Engineer: The target is an Htaa domain-containing protein from Microbacteriaceae, possibly just one domain of it, and the design is an 82-residue minibinder.

Target sequence: MSPLNTDGALRWAVRESFLRYVTVIARGTVETDGVDTDATGRFVFPLRARRLTDDGWHLSFSGSVRFTAHNGFLDVLIAAPEVIVSASGGVLATHVAEDPQSLLPLLEIAPIEPETRADGLHWDAVPTLLRDDAVTHFGSVYASGAEMAPLSITAALLHS

Starting design: SLSSLERLLRRRNSRRSRRRRRRQKIFALLMKKLKERAERKAAGGGGDDEAFAAARLSDEDEVEMFKAFNEELQEEIEPYLQ

Predicted structure:
């Protein structure tokens, strides 16, 4: 019943070359729902929930971005991402269109400890690699282990 | 009844899901094939060390590769649009 504190966001540009391929070269589309684009071209997924884990955080976000090209043969959805981050590494996963309760791991996230600031926790420009599980999800445009855009996360402190 | 309608709608959604998955698999295979062909051509044009290094394309080289792939991918998917 009480609203959760959702002050925060995941900021991720996917990869510049992918955006250029879809929008400029293949003349496809990028459709967003509940996702803003910031001044540097990153997609901004609002924070929906946070959970402290034994060795880090599980963060849930809302919104979606969909990339379409080649008459729908390239069709990539990033929806309501779920993120695990810790000092031993992490994962970003997307919900999938066919079964919205299923998660597909997309990224391996580098080990990181957040910075605690007055306004909350910050994970800044964390390196990411494309997981093998996600290669076909991105149309095999990139190989397993390819560097994807770094991600940043903000998560406001819980109020009392 | 609502149960019959729900069953029909689920079957229709399942067919759309299978068609989309098939299309995505076709595209991924074509893209992989084109990338592998491009890597073979680069390896045949230089030494193994240079060909291996060229597989880590600069952003500009990657864009040019995508431009070439875009034209060929569009042609390769045409039969599946019918």

Where do they meet?

Analyst: The binder's first and third helices lie across a target surface that includes helical Y21 and I25, a loop bearing H70 and F73, and the stretch from T136 to V141. Charged R15, R20 and E98 of the target also take part. All structures and outcomes here are predictions, with no measured affinity behind them.

Engineer: The starting design is our baseline. What does S17R+F66V do? Binder S17 grazes target E98, and F66 rests against target Y21 and V141.

Analyst: The predicted effect is strongly negative, with no reliable pose. Valine may be too small to replace the ring, but this trial cannot separate the substitutions.

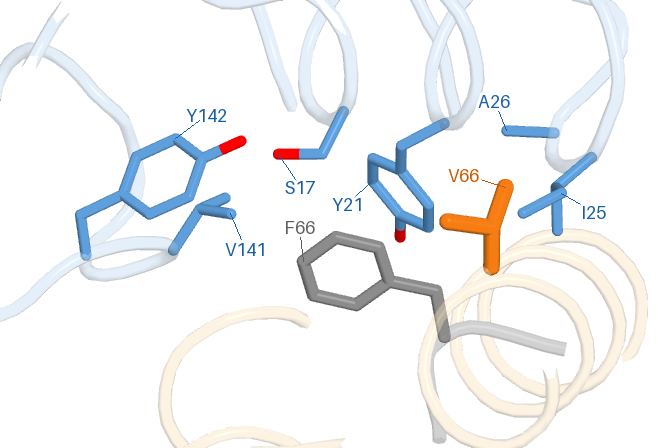
F66V overlaid on the earlier pose near target Y21 and V141, with the old side chain gray, the new one orange and target residues blue. Throughout, dashed lines are the polar contacts of just the one model drawn; only those that persist from model to model count as bonds in the text.

Engineer: How about A28N? The alanine touches target T136 and G139, and its backbone hydrogen-bonds to S140.

Analyst: This variant is predicted to bind more tightly and becomes the baseline. Asparagine keeps the packing and hydrogen-bonds to target S140 and to the backbones of T136 and S140. Its amide can both donate and accept hydrogen bonds, which probably suits this exposed backbone.

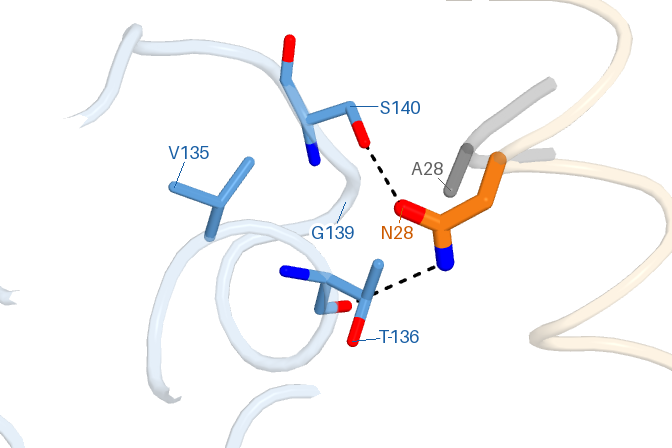
A28N beside target T136, G139 and S140.

Engineer: In F27H+E62L, the phenylalanine sits among target H70, F73, L74 and G139, and the glutamate forms a salt bridge with target R15.

Analyst: Binding is far less likely, by the model, and no placement is convincing. A more polar ring in a largely hydrophobic patch could be responsible, as could the missing charge pair.

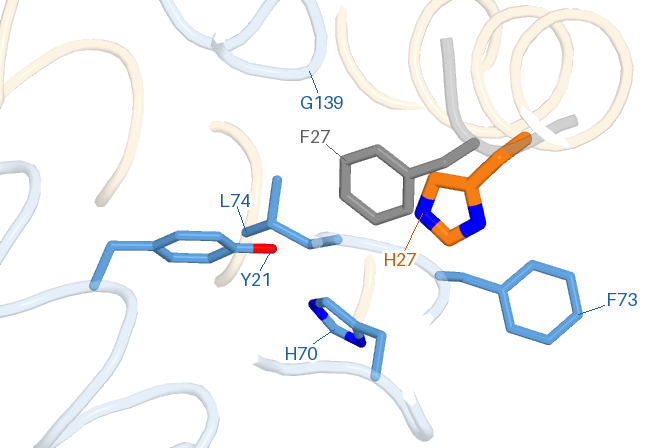
F27H overlaid on the earlier pose among target H70, F73, L74 and G139.

Engineer: What about S17K+K67R? Binder S17 now lies against target E98, and K67 against target I25.

Analyst: Predicted binding is about the same, so the baseline stays. K17 hydrogen-bonds to the backbone of target E98, while R67 keeps the I25 contact but approaches the like-charged target R20. Small effects may cancel.

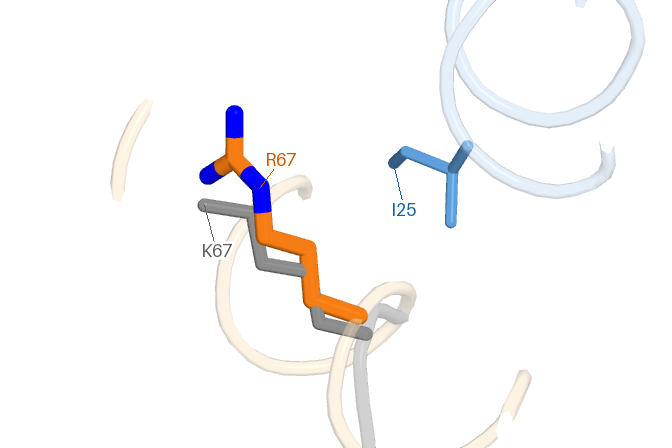
K67R next to target I25.

Engineer: Take N28D+L73D. N28 hydrogen-bonds to target T136 and S140, and L73 leans on target H70.

Analyst: The pair is predicted to destabilize the complex severely, leaving no trustworthy pose. Aspartate's side chain cannot donate hydrogen bonds to backbone carbonyls, and at 73 it replaces hydrophobic packing with charge. Either change could be costly.

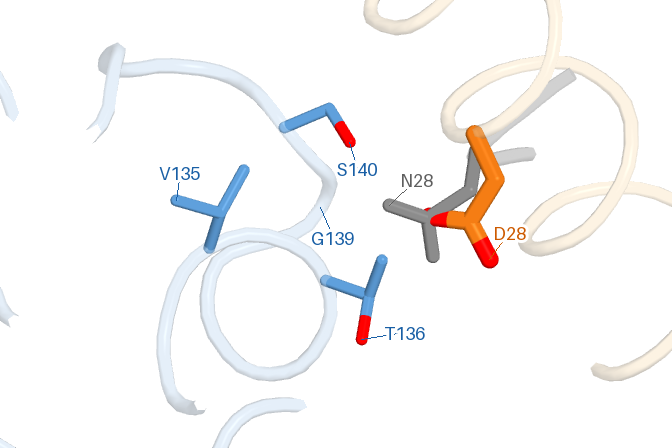
N28D overlaid on the earlier pose near target T136, G139 and S140.

Engineer: And K32E+V63K? K32 touches target S140, and V63 touches target R20.

Analyst: I expect a much weaker binder, as the model cannot dock it with confidence. Lysine at 63 would face a positive arginine, a plausible problem, though the charge reversal at 32 may contribute.

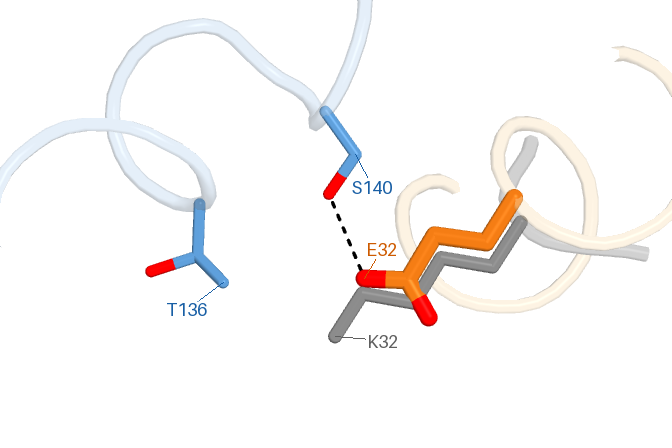
K32E near target T136 and S140.

Engineer: K32Y+K67R alters the lysines that contact target S140 and I25, respectively. What happens?

Analyst: The predicted effect is neutral, and neither is kept. Y32 finds no lasting partner, and R67 still rests on target I25. The lysine contact at 32 seems dispensable.

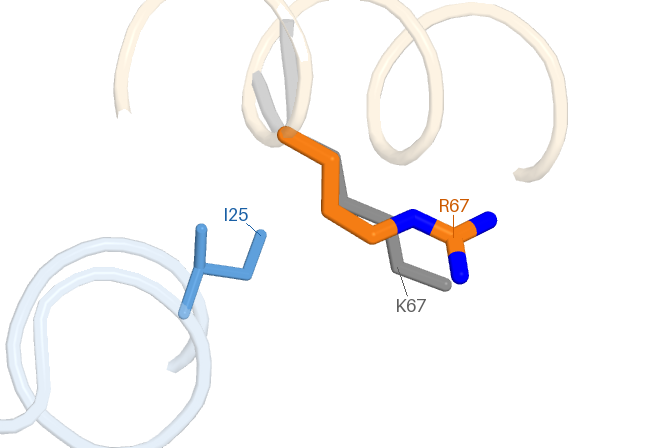
K67R alongside target I25.

Engineer: Consider R20F+K32S. Binder R20 makes salt bridges with target D75 and E98 and hydrogen-bonds to the D75 backbone, while K32 meets target S140.

Analyst: Predicted affinity hardly moves, so the baseline holds. F20 lies against target D75, and S32 only brushes S140. Those salt bridges may be worth little because water competes for exposed charges.

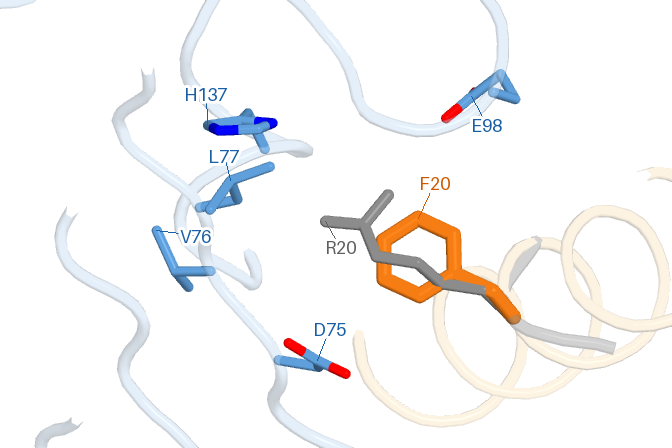
R20F near target D75, E98 and H137.

Engineer: Binder R23 and Y80 both lie against target F73. How does R23Y+Y80K fare?

Analyst: It is predicted to bind far more weakly, without a dependable pose. Removing the ring at 80 may uncover target F73, or tyrosine may fit poorly at 23. Their roles remain entangled.

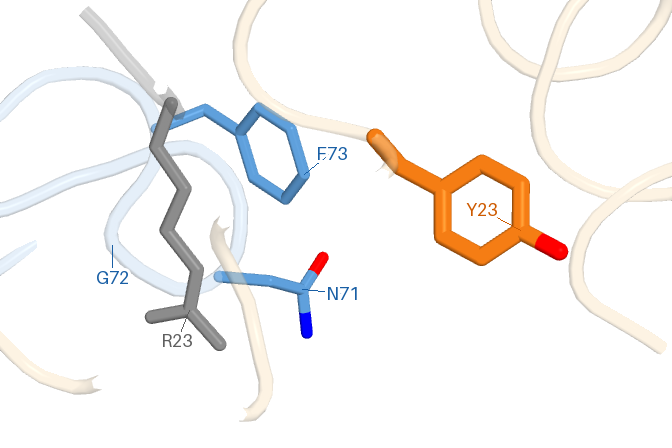
R23Y overlaid on the earlier pose beside target N71, G72 and F73.

Engineer: What of V63I+F66K? V63 contacts target R20, and F66 now touches target S17, Y21, I25 and V141.

Analyst: The predicted effect is heavily negative, and the binding mode becomes uncertain. Isoleucine is a mild change, so I suspect the charged lysine among hydrophobic neighbors, although that is not isolated.

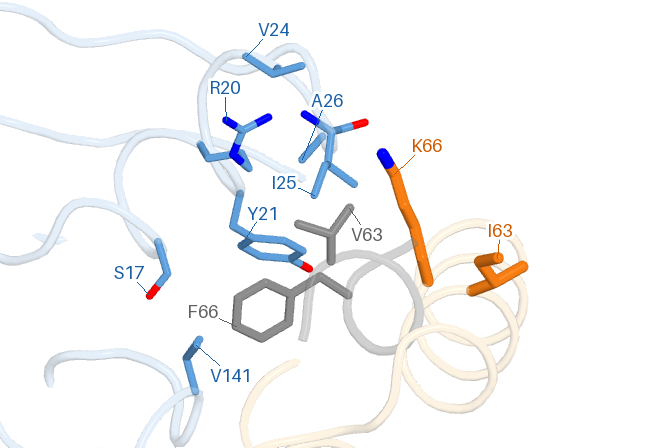
V63I+F66K overlaid on the earlier pose near target R20, Y21, I25 and V141.

Engineer: In M31F+I77L, the methionine touches target S140 and V141, and the isoleucine touches target H70 and F73.

Analyst: Together they are predicted to stabilize the complex, and both join N28 in the baseline. F31 packs against target Y21 and V141, while L77 keeps the same partners. Elsewhere, binder D59 gains a salt bridge with target R15 but nears E16, and K35 loses its hydrogen bond to target S140. A rigid ring may fill the hydrophobic patch better, but the credit belongs to the pair.

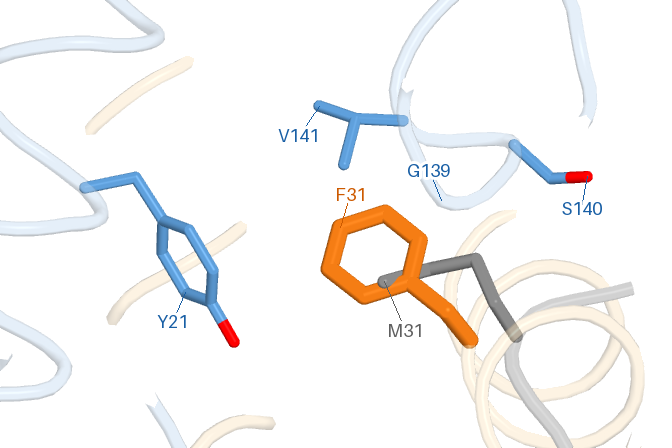
M31F near target Y21, S140 and V141.

Engineer: What does R23K do alone, given that the arginine rests on target F73?

Analyst: Predicted binding is essentially unchanged, and it is not adopted. Lysine also lies against target F73, so a long aliphatic stem may be sufficient.

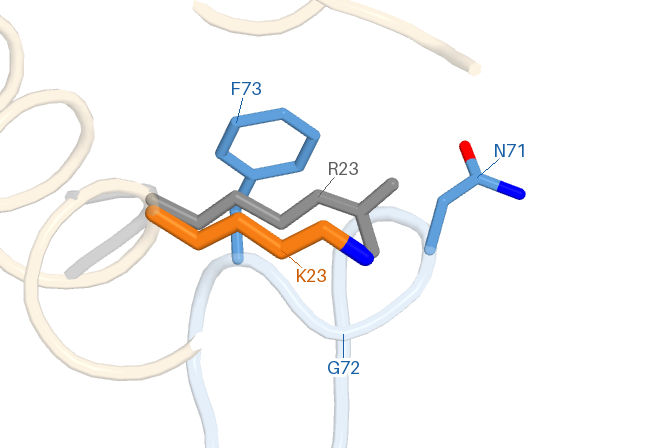
R23K beside target N71, G72 and F73.

Engineer: And R23K+F66A? R23 touches target F73, while F66 contacts target Y21 and V141.

Analyst: This design is expected to be a far weaker binder, with no credible pose. Since R23K alone is neutral, the loss points to F66A. Alanine probably leaves a gap, consistent with valine and lysine also appearing in variants that lose their pose.

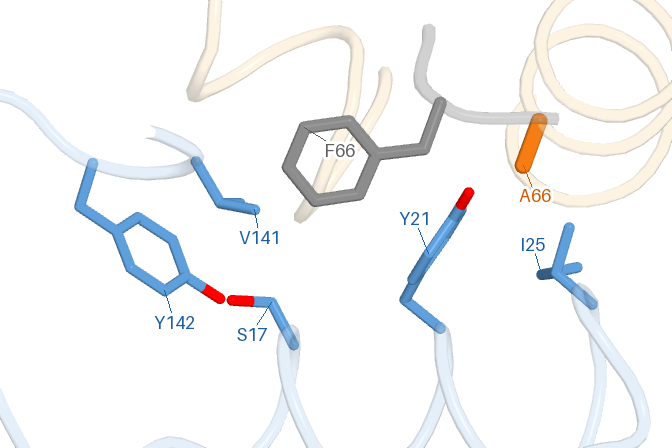
F66A near target Y21, I25 and V141.

Engineer: S17L changes a binder serine that has no persistent target contact in this baseline. Does it matter?

Analyst: The model finds binding about equally likely, so the serine stays. Leucine reaches target E98, but a hydrocarbon side chain presumably gains little from a glutamate.

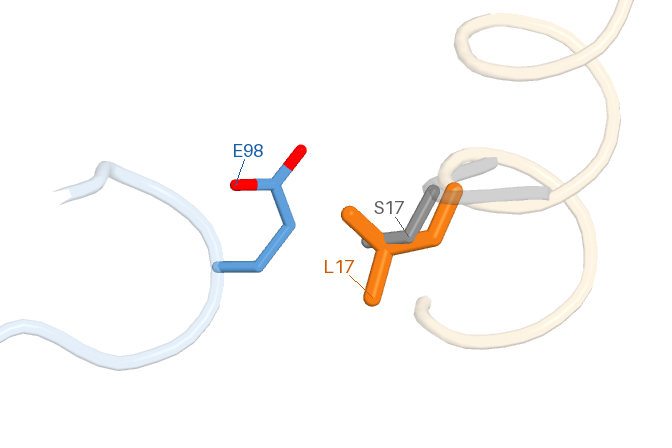
S17L next to target E98.

Engineer: How about R20L? Binder R20 now only skims target E98.

Analyst: There is no clear change in predicted affinity, and the baseline stands. L20 has no stable contact, the pose shifts, and binder L8 meets target L103. As with phenylalanine here, the arginine appears replaceable.

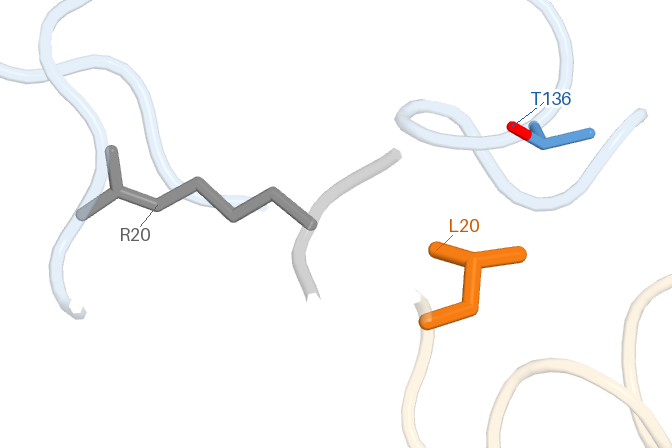
R20L with target T136, the old binder overlaid on the new pose.

Engineer: R23F+F27V replaces the arginine on target F73 and the ring among target H70, F73, L74 and G139. What follows?

Analyst: The pair is predicted to destabilize the complex greatly, and no pose is reliable. Valine may underfill the space at 27. Both variants lacking F27 fare badly, but so do both with an aromatic at 23, so neither position is singled out.

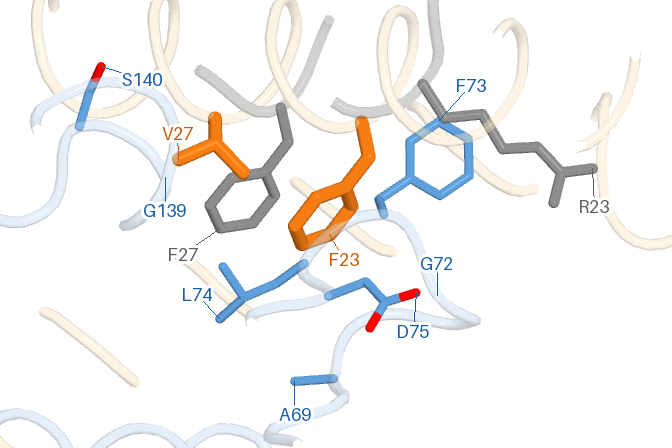
R23F+F27V overlaid on the earlier pose near target F73, L74 and G139.

Engineer: What about Q24R, where the glutamine hydrogen-bonds to the backbone of target T136?

Analyst: The predicted effect is negligible, so it is not carried forward. Arginine forms a salt bridge with target E98 instead, apparently an even trade of polar contacts.

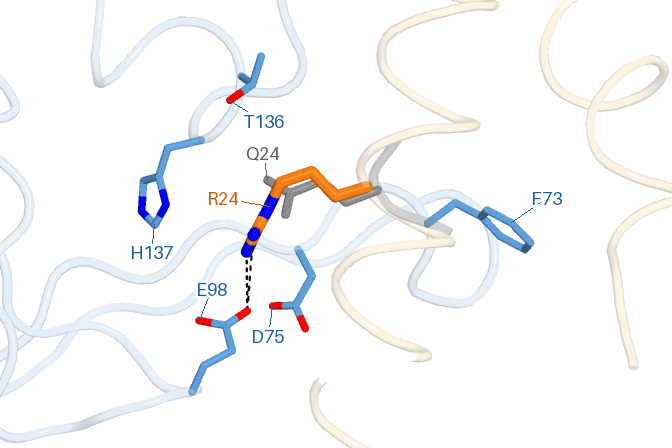
Q24R near target E98, T136 and H137.

Engineer: And N70K? Binder N70 hydrogen-bonds to target Y21 and H70 and nestles against Y21 and I25.

Analyst: It is predicted to bind much more weakly, with no well-defined placement, and is not kept. This substitution is the only change, so the loss belongs to it. A long, charged lysine probably cannot reproduce the compact amide's fit and hydrogen bonds.

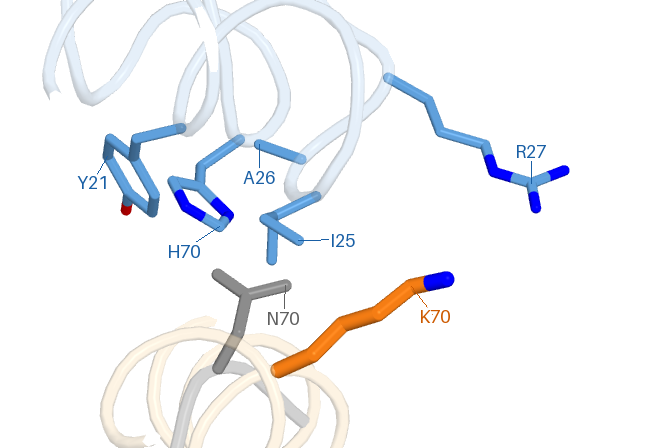
N70K overlaid on the earlier pose among target Y21, I25 and H70.

Engineer: Which design is best overall?

Analyst: The one carrying A28N+M31F+I77L. It is expected to be a much stronger binder than the start, and its modelled interface is confident.

Final design: SLSSLERLLRRRNSRRSRRRRRRQKIFNLLFKKLKERAERKAAGGGGDDEAFAAARLSDEDEVEMFKAFNEELQEELEPYLQ

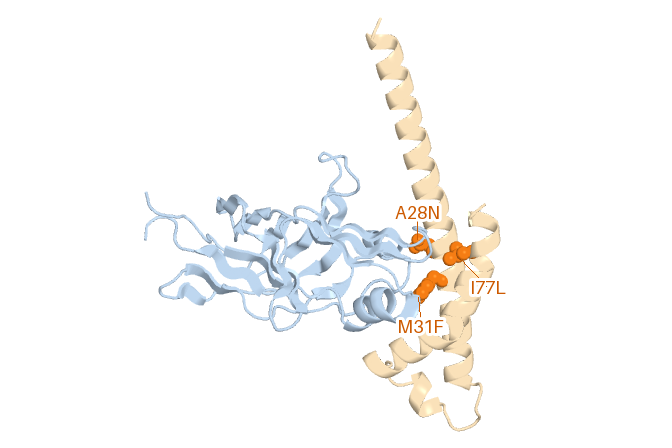
The final complex, with the target pale blue, the binder pale orange and side chains that differ from the start as orange spheres.

Engineer: So what does this target want from a binder?

Analyst: The predictions favor hydrophobic packing supported by well-placed amides. The clearest single-position evidence supports a large ring at binder 66 against target Y21 and V141, asparagine at 70 bonding to target Y21 and H70, and asparagine at 28 bonding to target T136 and S140.

Paired substitutions support, less directly, F31 beside target Y21 and V141, and F27, L73, L77 and Y80 around target H70 and F73. The salt bridge from binder E62 to target R15 may also help. Binder positions 17, 20, 24, 32 and 67 tolerate some change, as does 23 to lysine, without a predicted gain.

The predictions argue against shrinking F66 or putting lysine at 70. More tentatively, they disfavor replacing F27, placing aromatics at 23, and introducing charge at 28, 63, 66, 73 or 80.